# Designing a minibinder for a MarR/EmrR family transcriptional regulator from Mycobacteriales

Target: MRRERASAFDSAVHQPVRLSILAILAGGTEVDFRYLISELGLSDGNLGRHLTTLHEAGLIHLKEGYNGSRTRTWISLTPQGETAFKREAELLKPIIAAAEQL

Starting design: MKKFSKLTKKILKFVYVITKLLKKHKDNPEEVAEELKKAAKKKGVKFDVDSPKFIDFLEDFLEDDDGENSPAFKKQKKKIEKAL

A model of the two together, with the target as the first chain:
Amino acid sequence: MRRERASAFDSAVHQPVRLSILAILAGGTEVDFRYLISELGLSDGNLGRHLTTLHEAGLIHLKEGYNGSRTRTWISLTPQGETAFKREAELLKPIIAAAEQL
Amino acid sequence: MKKFSKLTKKILKFVYVITKLLKKHKDNPEEVAEELKKAAKKKGVKFDVDSPKFIDFLEDFLEDDDGENSPAFKKQKKKIEKAL
């Protein structure tokens, strides 16, 4: 079984959309659901699925908040999420450097 | 727009470049990997473009089940939501 093909890569993070979500949240940034939709150009359903995967992996916090007019879902990294993102970024570093040439 | 860290900008640009390369190469991961290998050689960066790990990354991007949310649809949806 080749499921452990990326023993150095975390499958929850090693996906372009989820990597982008984690990058936006990095450094303690907290954003709401609508911000991620707008920034990444995702459908509500697609973002919801990716956030569920990240949450089930223990990589993000989801919390309800009230901004004076309506409830919002706020998203931020857990400590494990910050660590997993930085590890993925380090593993991708040579690929990222190559892509910068284009 | 929120100000992003240097690393965040690099990651987001990286995902964007990969998306463009996949479109350029008709969603062929091996052709994308070959173009990145050439760019890596130019910069002197060691990169295993044939790594199963990187090919899996590209394949996962193509297999994202977001049918009605294709790149063109995502762009149109984002534009519509900004207009509201």
């Amino acid at each position: 079984m080749r499921r452990e093909r990326a023993s150095a890569f975390d499958s929850a993070v090693h996906q372009p959309v989820r990597l982008s979500i984690l990058a936006i949240l990095a450094g303690g940034t907290e954003v709401d659901f609508r911000y991620l939709i707008s920034e990444l150009g995702l459908s509500d359903g697609n973002l919801g699925r990716h956030l569920t995967t990240l949450h089930e992996a223990g990589l993000i916090h989801l919390k309800e908040g009230y901004n004076g007019s309506r409830t919002r879902t706020w998203i931020s990294l857990t400590p494990q999420g910050e660590t997993a993102f930085k590890r993925e970024a380090e593993l991708l570093k040579p690929i990222i450097a190559a892509a910068e040439q284009l | 727009m929120k100000k992003f860290s240097k690393l965040t900008k690099k990651i987001l640009k990286f995902v964007y470049v990969i998306t463009k390369l996949l479109k350029k190469h008709k969603d062929n991961p091996e052709e994308v990997a070959e173009e990145l290998k050439k760019a890596a050689k130019k910069k002197g960066v060691k990169f295993d473009v044939d790594s199963p790990k990187f090919i899996d990354f590209l394949e996962d991007f193509l297999e994202d089940d977001d049918g009605e949310n294709s790149p063109a649809f995502k762009k149109q949806k984002k534009k519509i939501e900004k207009a509201l």

The structures and effects described here are all computed predictions, with no experiment behind them.

## Binder helices 1 and 4 and their neighbours

Q: What does swapping K74I+K77L into the starting binder do?

A: It brings a predicted gain and becomes the working design. Neither lysine holds a steady target contact, nor does I74, while L77 grazes target S20 and L40. Binder F73 now rests against target P16, so the greasier side chains may help helix 4 settle.

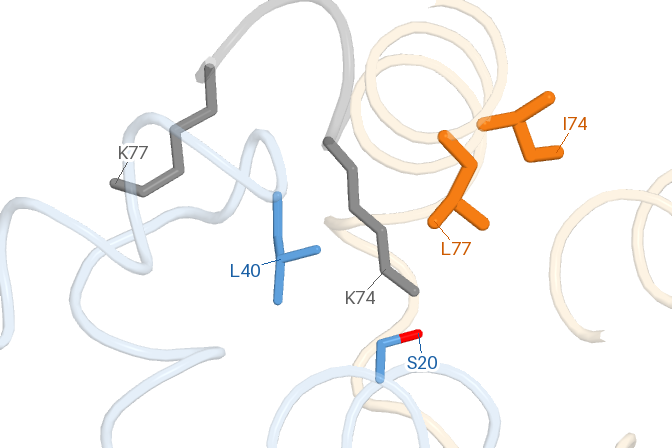
K74I+K77L near target S20 and L40, with old side chains gray, new ones orange and target residues blue. In every panel, a dashed line is a polar contact in that particular model; the text follows the consensus of the predictions, so the two can differ.

Q: How does F14L+L21R fare?

A: The prediction is essentially unchanged, so the candidate is set aside. Binder position 14 keeps target I95 and I96 but trades A99 for L92. R21 leans on target L102, as the leucine does.

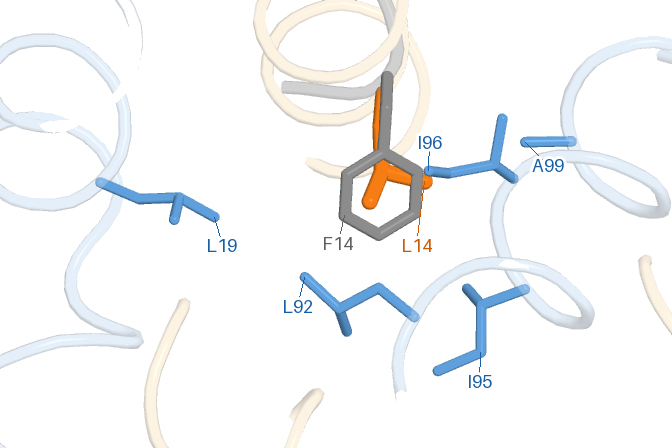
F14L beside target L19, L92, I95, I96 and A99.

Q: What about F14L+N69D?

A: This is a predicted gain, and both swaps carry forward. Binder N69 has no steady contact, whereas D69 packs against target L42 and hydrogen-bonds to S43 and N46. L14 behaves as in the previous candidate, which suggests the aspartate makes the difference, though it is never tried alone.

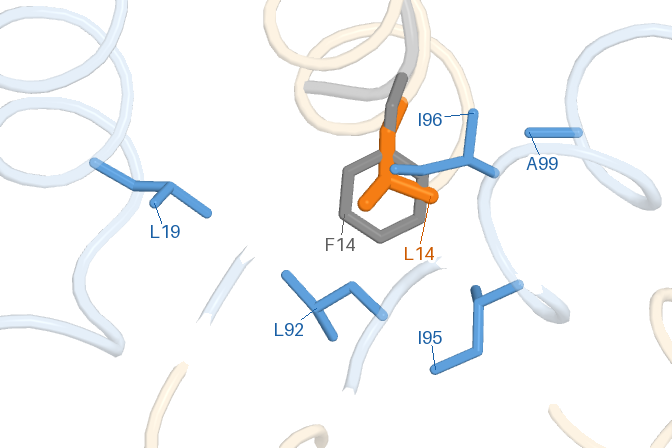
F14L among target L19, L92, I95, I96 and A99.

Q: Does L21I+F47N change anything?

A: The prediction stays level, and the working design stands. Binder I21 still meets target L102. N47 gives up the phenylalanine's contacts with target P94 and I95, which appear dispensable in this pairing.

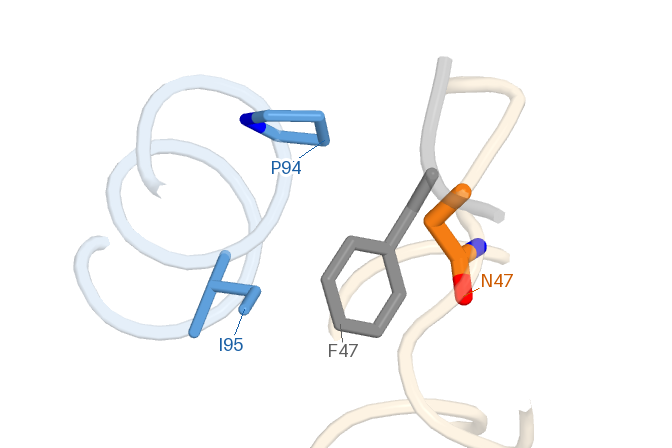
F47N near target P94 and I95.

Q: What follows from K10M+L14Q?

A: A predicted loss follows. Binder M10 keeps target I96 but, being uncharged, forfeits the salt bridge to E100. Q14 loses target L92 and puts a polar amide against I95 and I96. Either swap could be responsible.

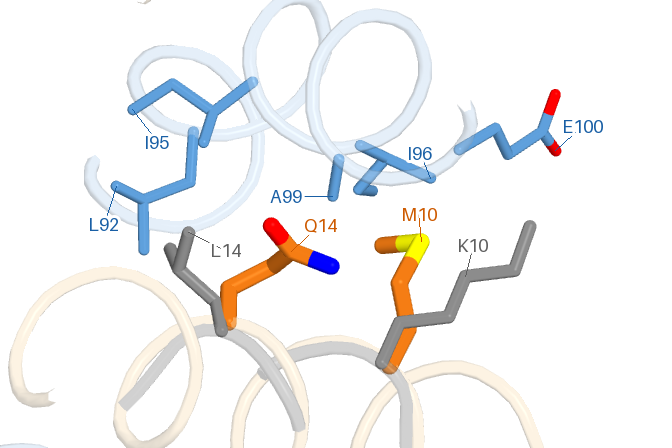
K10M+L14Q facing target L92, I95, I96, A99 and E100.

## Around target H14, P16 and N46

Q: How does F61M+L77M compare?

A: The model predicts a loss. Binder F61 covers target H14, P16 and L19 and forms a backbone hydrogen bond with H14; M61 keeps only P16. Position 77 stays marginal, so the missing ring is the likelier cause.

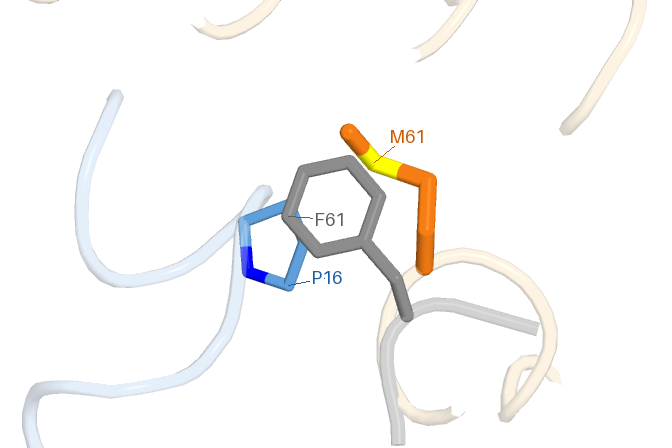
F61M next to target P16.

Q: And K10I+D69Y?

A: The pair gives a predicted loss. Binder I10 retains target I96 without the E100 salt bridge. Y69 makes no steady contact, giving up the aspartate's hydrogen bonds to target S43 and N46. Two polar anchors vanish together, so their costs cannot be separated.

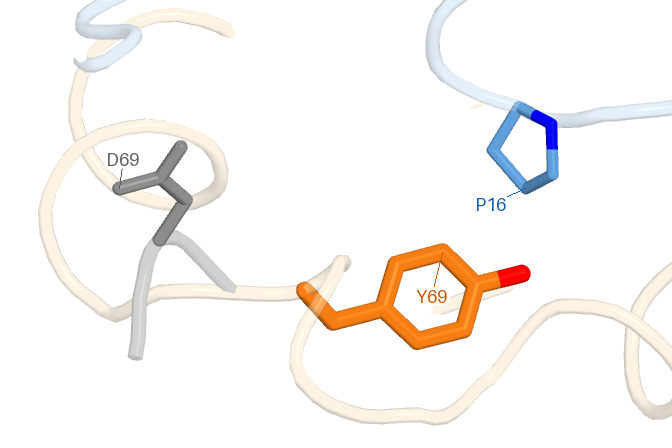
D69Y with target P16.

Q: What happens with L14Y+D65Y?

A: The outcome is a predicted loss. Binder Y14 adds target L19 to the leucine's contacts, and position 65 goes from grazing target R49 to resting on P16. Binder K10 and I11 both lose target I96, however, so tyrosine may crowd that patch or place its hydroxyl poorly.

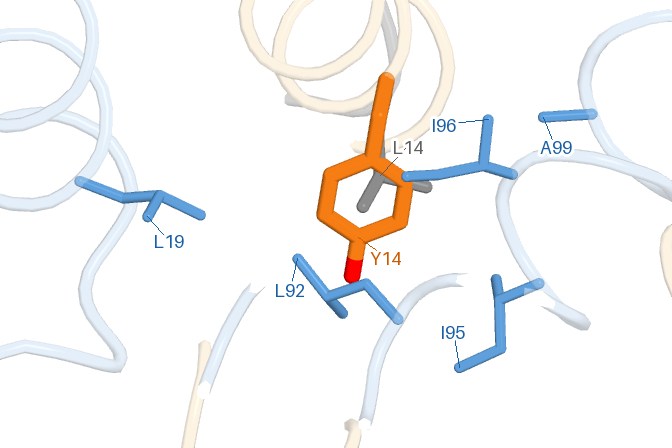
L14Y among target L19, L92, I95, I96 and A99.

Q: Where does V15T+D60V lead?

A: It leads to a predicted gain and a new working design. Binder V60 gives up the aspartate's hydrogen bond to target H14 but packs against F9, S11 and H14. T15 keeps target P16 and loses L19. A nonpolar side chain plausibly suits the aromatic rings there, although neither swap is isolated.

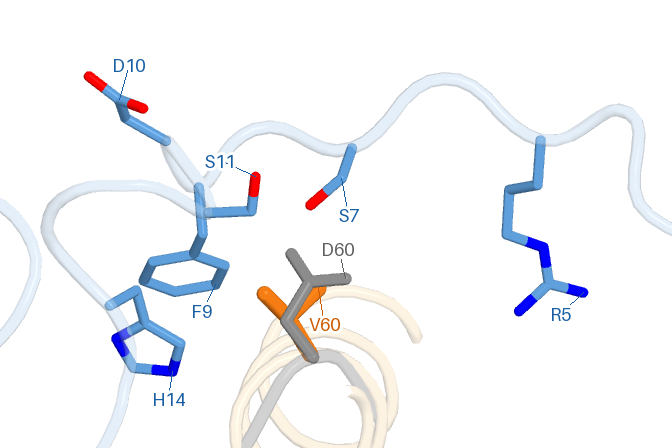
D60V near target F9, S11 and H14.

## The target's two ends

Q: What is the effect of V17I+A39G?

A: The effect is a large predicted loss. Binder position 17 moves from grazing target L102 to packing against A99. Position 39 only skims the target's C-terminal end with either residue. The contacts explain little, but glycine's flexibility could destabilize binder helix 2.

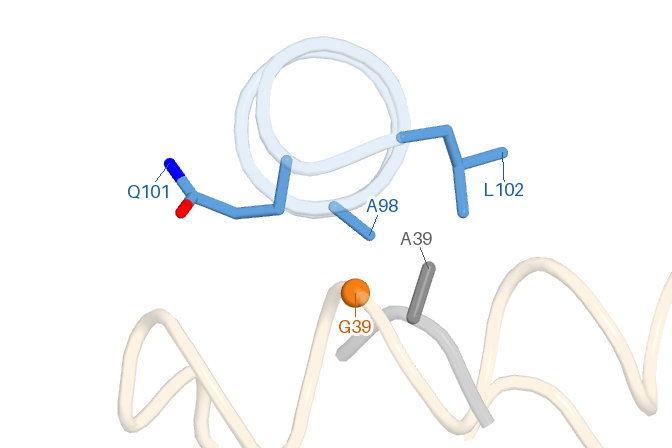
A39G near target A98, Q101 and L102.

Q: How does L7E+A39G turn out?

A: It produces a large predicted loss. Binder L7 packs against target F85 and A89, while the charged E7 keeps only F85. G39 again makes only glancing contact, leaving both the new charge and a looser helix as suspects.

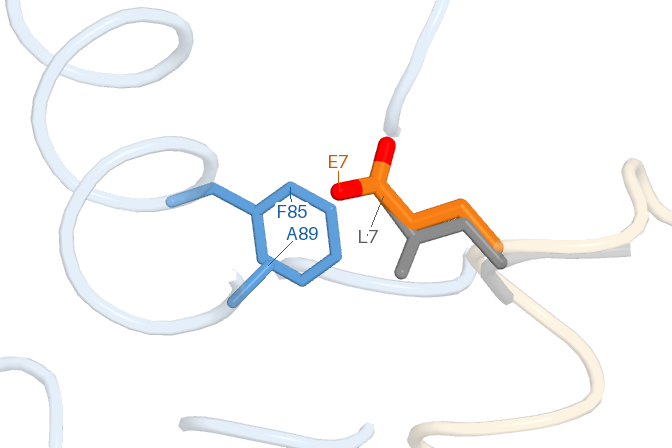
L7E beside target F85 and A89.

Q: What does A39G+K53E do?

A: A loss is predicted. Binder K53 lies against target F9 and L91, whereas the shorter E53 only brushes F9, and G39 remains peripheral. Every candidate containing A39G loses ground, which implicates glycine without proving it.

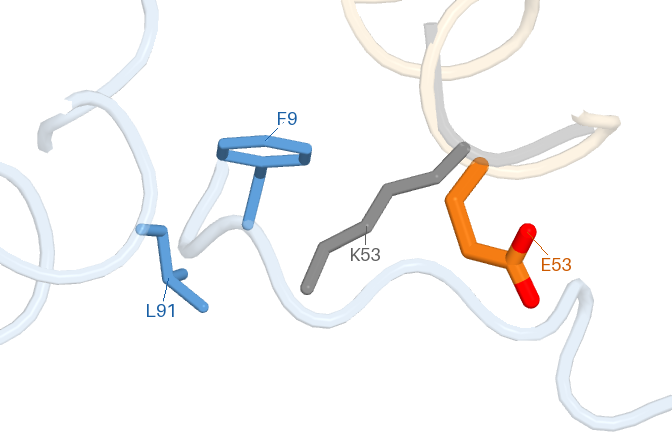
K53E near target F9 and L91.

Q: What comes of L7E+Q76N?

A: There is no clear predicted change, and neither swap is kept. Binder E7 now touches target A89 and forms a salt bridge with K86. N76 preserves the glutamine's hydrogen bonds to the backbone of target S38 and E39, and adds contact with G41. That E7 is tolerated here points further toward A39G as the earlier problem.

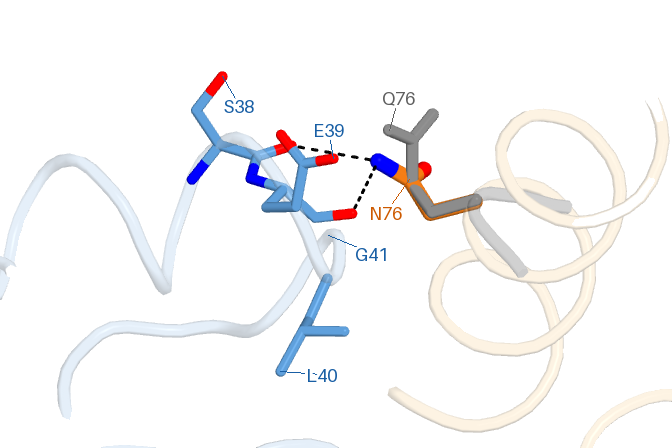
Q76N beside target S38, E39, L40 and G41.

## Binder helix 3 and the groups flanking it

Q: How does K53L+V60M perform?

A: It registers a predicted loss. Binder L53 keeps target F9 but loses L91, and M60 keeps target F9 and S11 but loses H14. Greasiness alone seems insufficient: lysine's reach and valine's compact shape may each fit better.

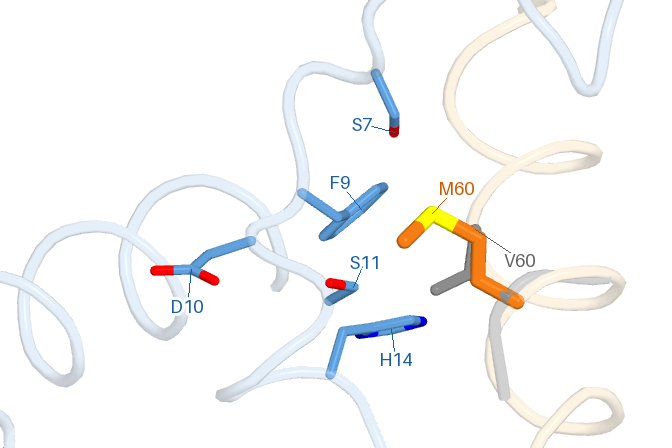
V60M near target F9, S11 and H14.

Q: What about F61L+F73K?

A: The predicted loss is large, and the binder shifts on the target. Binder F61 spans target H14, Q15, P16 and L19, but L61 holds only P16. F73 covers target P16, V17, S20, L40 and L42, while K73 merely grazes G41. Removing both rings probably dismantles the packing around P16.

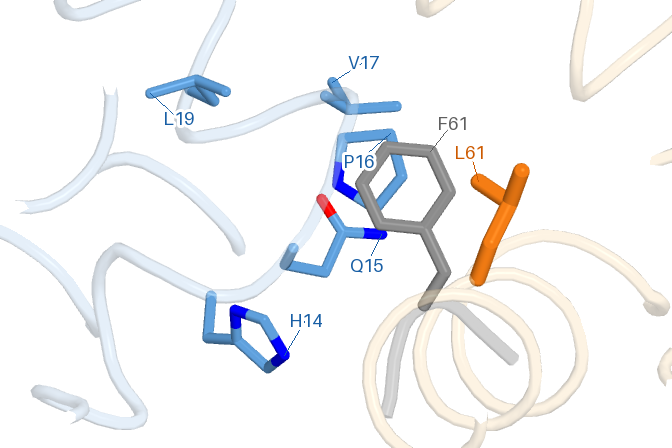
F61L near target H14, Q15, P16 and L19.

Q: What results from F4L+D66E?

A: A large predicted loss results. Binder F4 rests on target I24, while L4 finds no steady partner. E66 keeps the aspartate's bonds to target R49 and H50 but loses those to Q15 and N46. The extra methylene may misplace the carboxylate, though the lost ring could matter too.

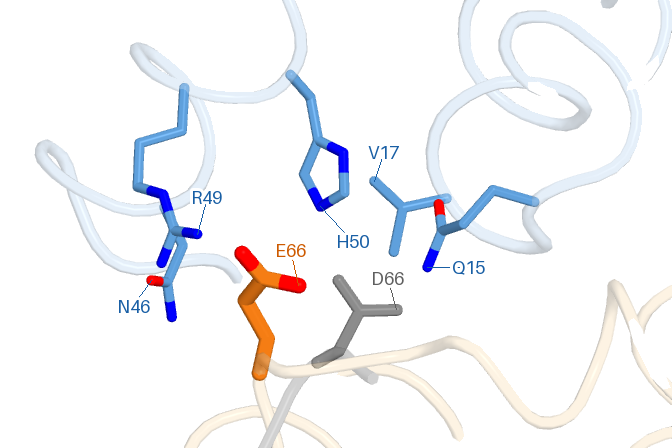
D66E among target Q15, N46, R49 and H50.

## The whole interface

The best design carries F14L+V15T+D60V+N69D+K74I+K77L, a large predicted gain over the start, with a confidently modelled interface.

Final sequence: MKKFSKLTKKILKLTYVITKLLKKHKDNPEEVAEELKKAAKKKGVKFDVDSPKFIDFLEVFLEDDDGEDSPAFIKQLKKIEKAL

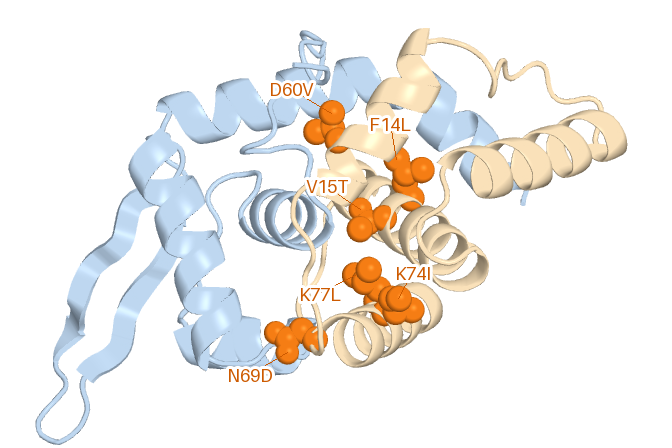
The final complex, with the target pale blue, the binder pale orange and side chains that differ from the start as orange spheres.

Q: What does this target want from a binder?

A: The predictions favor a nonpolar core with precisely placed polar groups around it, bearing in mind that every swap is tested in a pair. Binder F61 and F73 supply aromatic rings around target P16, and F4 covers target I24. Binder position 14 suits leucine or phenylalanine against target I95 and I96, and compact V60 fits between target F9 and H14.

Among polar contacts, the predictions favor short acidic side chains: binder D66 for target Q15, N46, R49 and H50, and D69 for target S43 and N46. Binder K10 pairs with target E100, and K53 lies along target F9 and L91.

They argue against replacing the rings at binder positions 4, 61 and 73, putting glutamine or tyrosine at 14, enlarging 60, 66 or 69, removing the lysines at 10 and 53, or placing glycine at 39.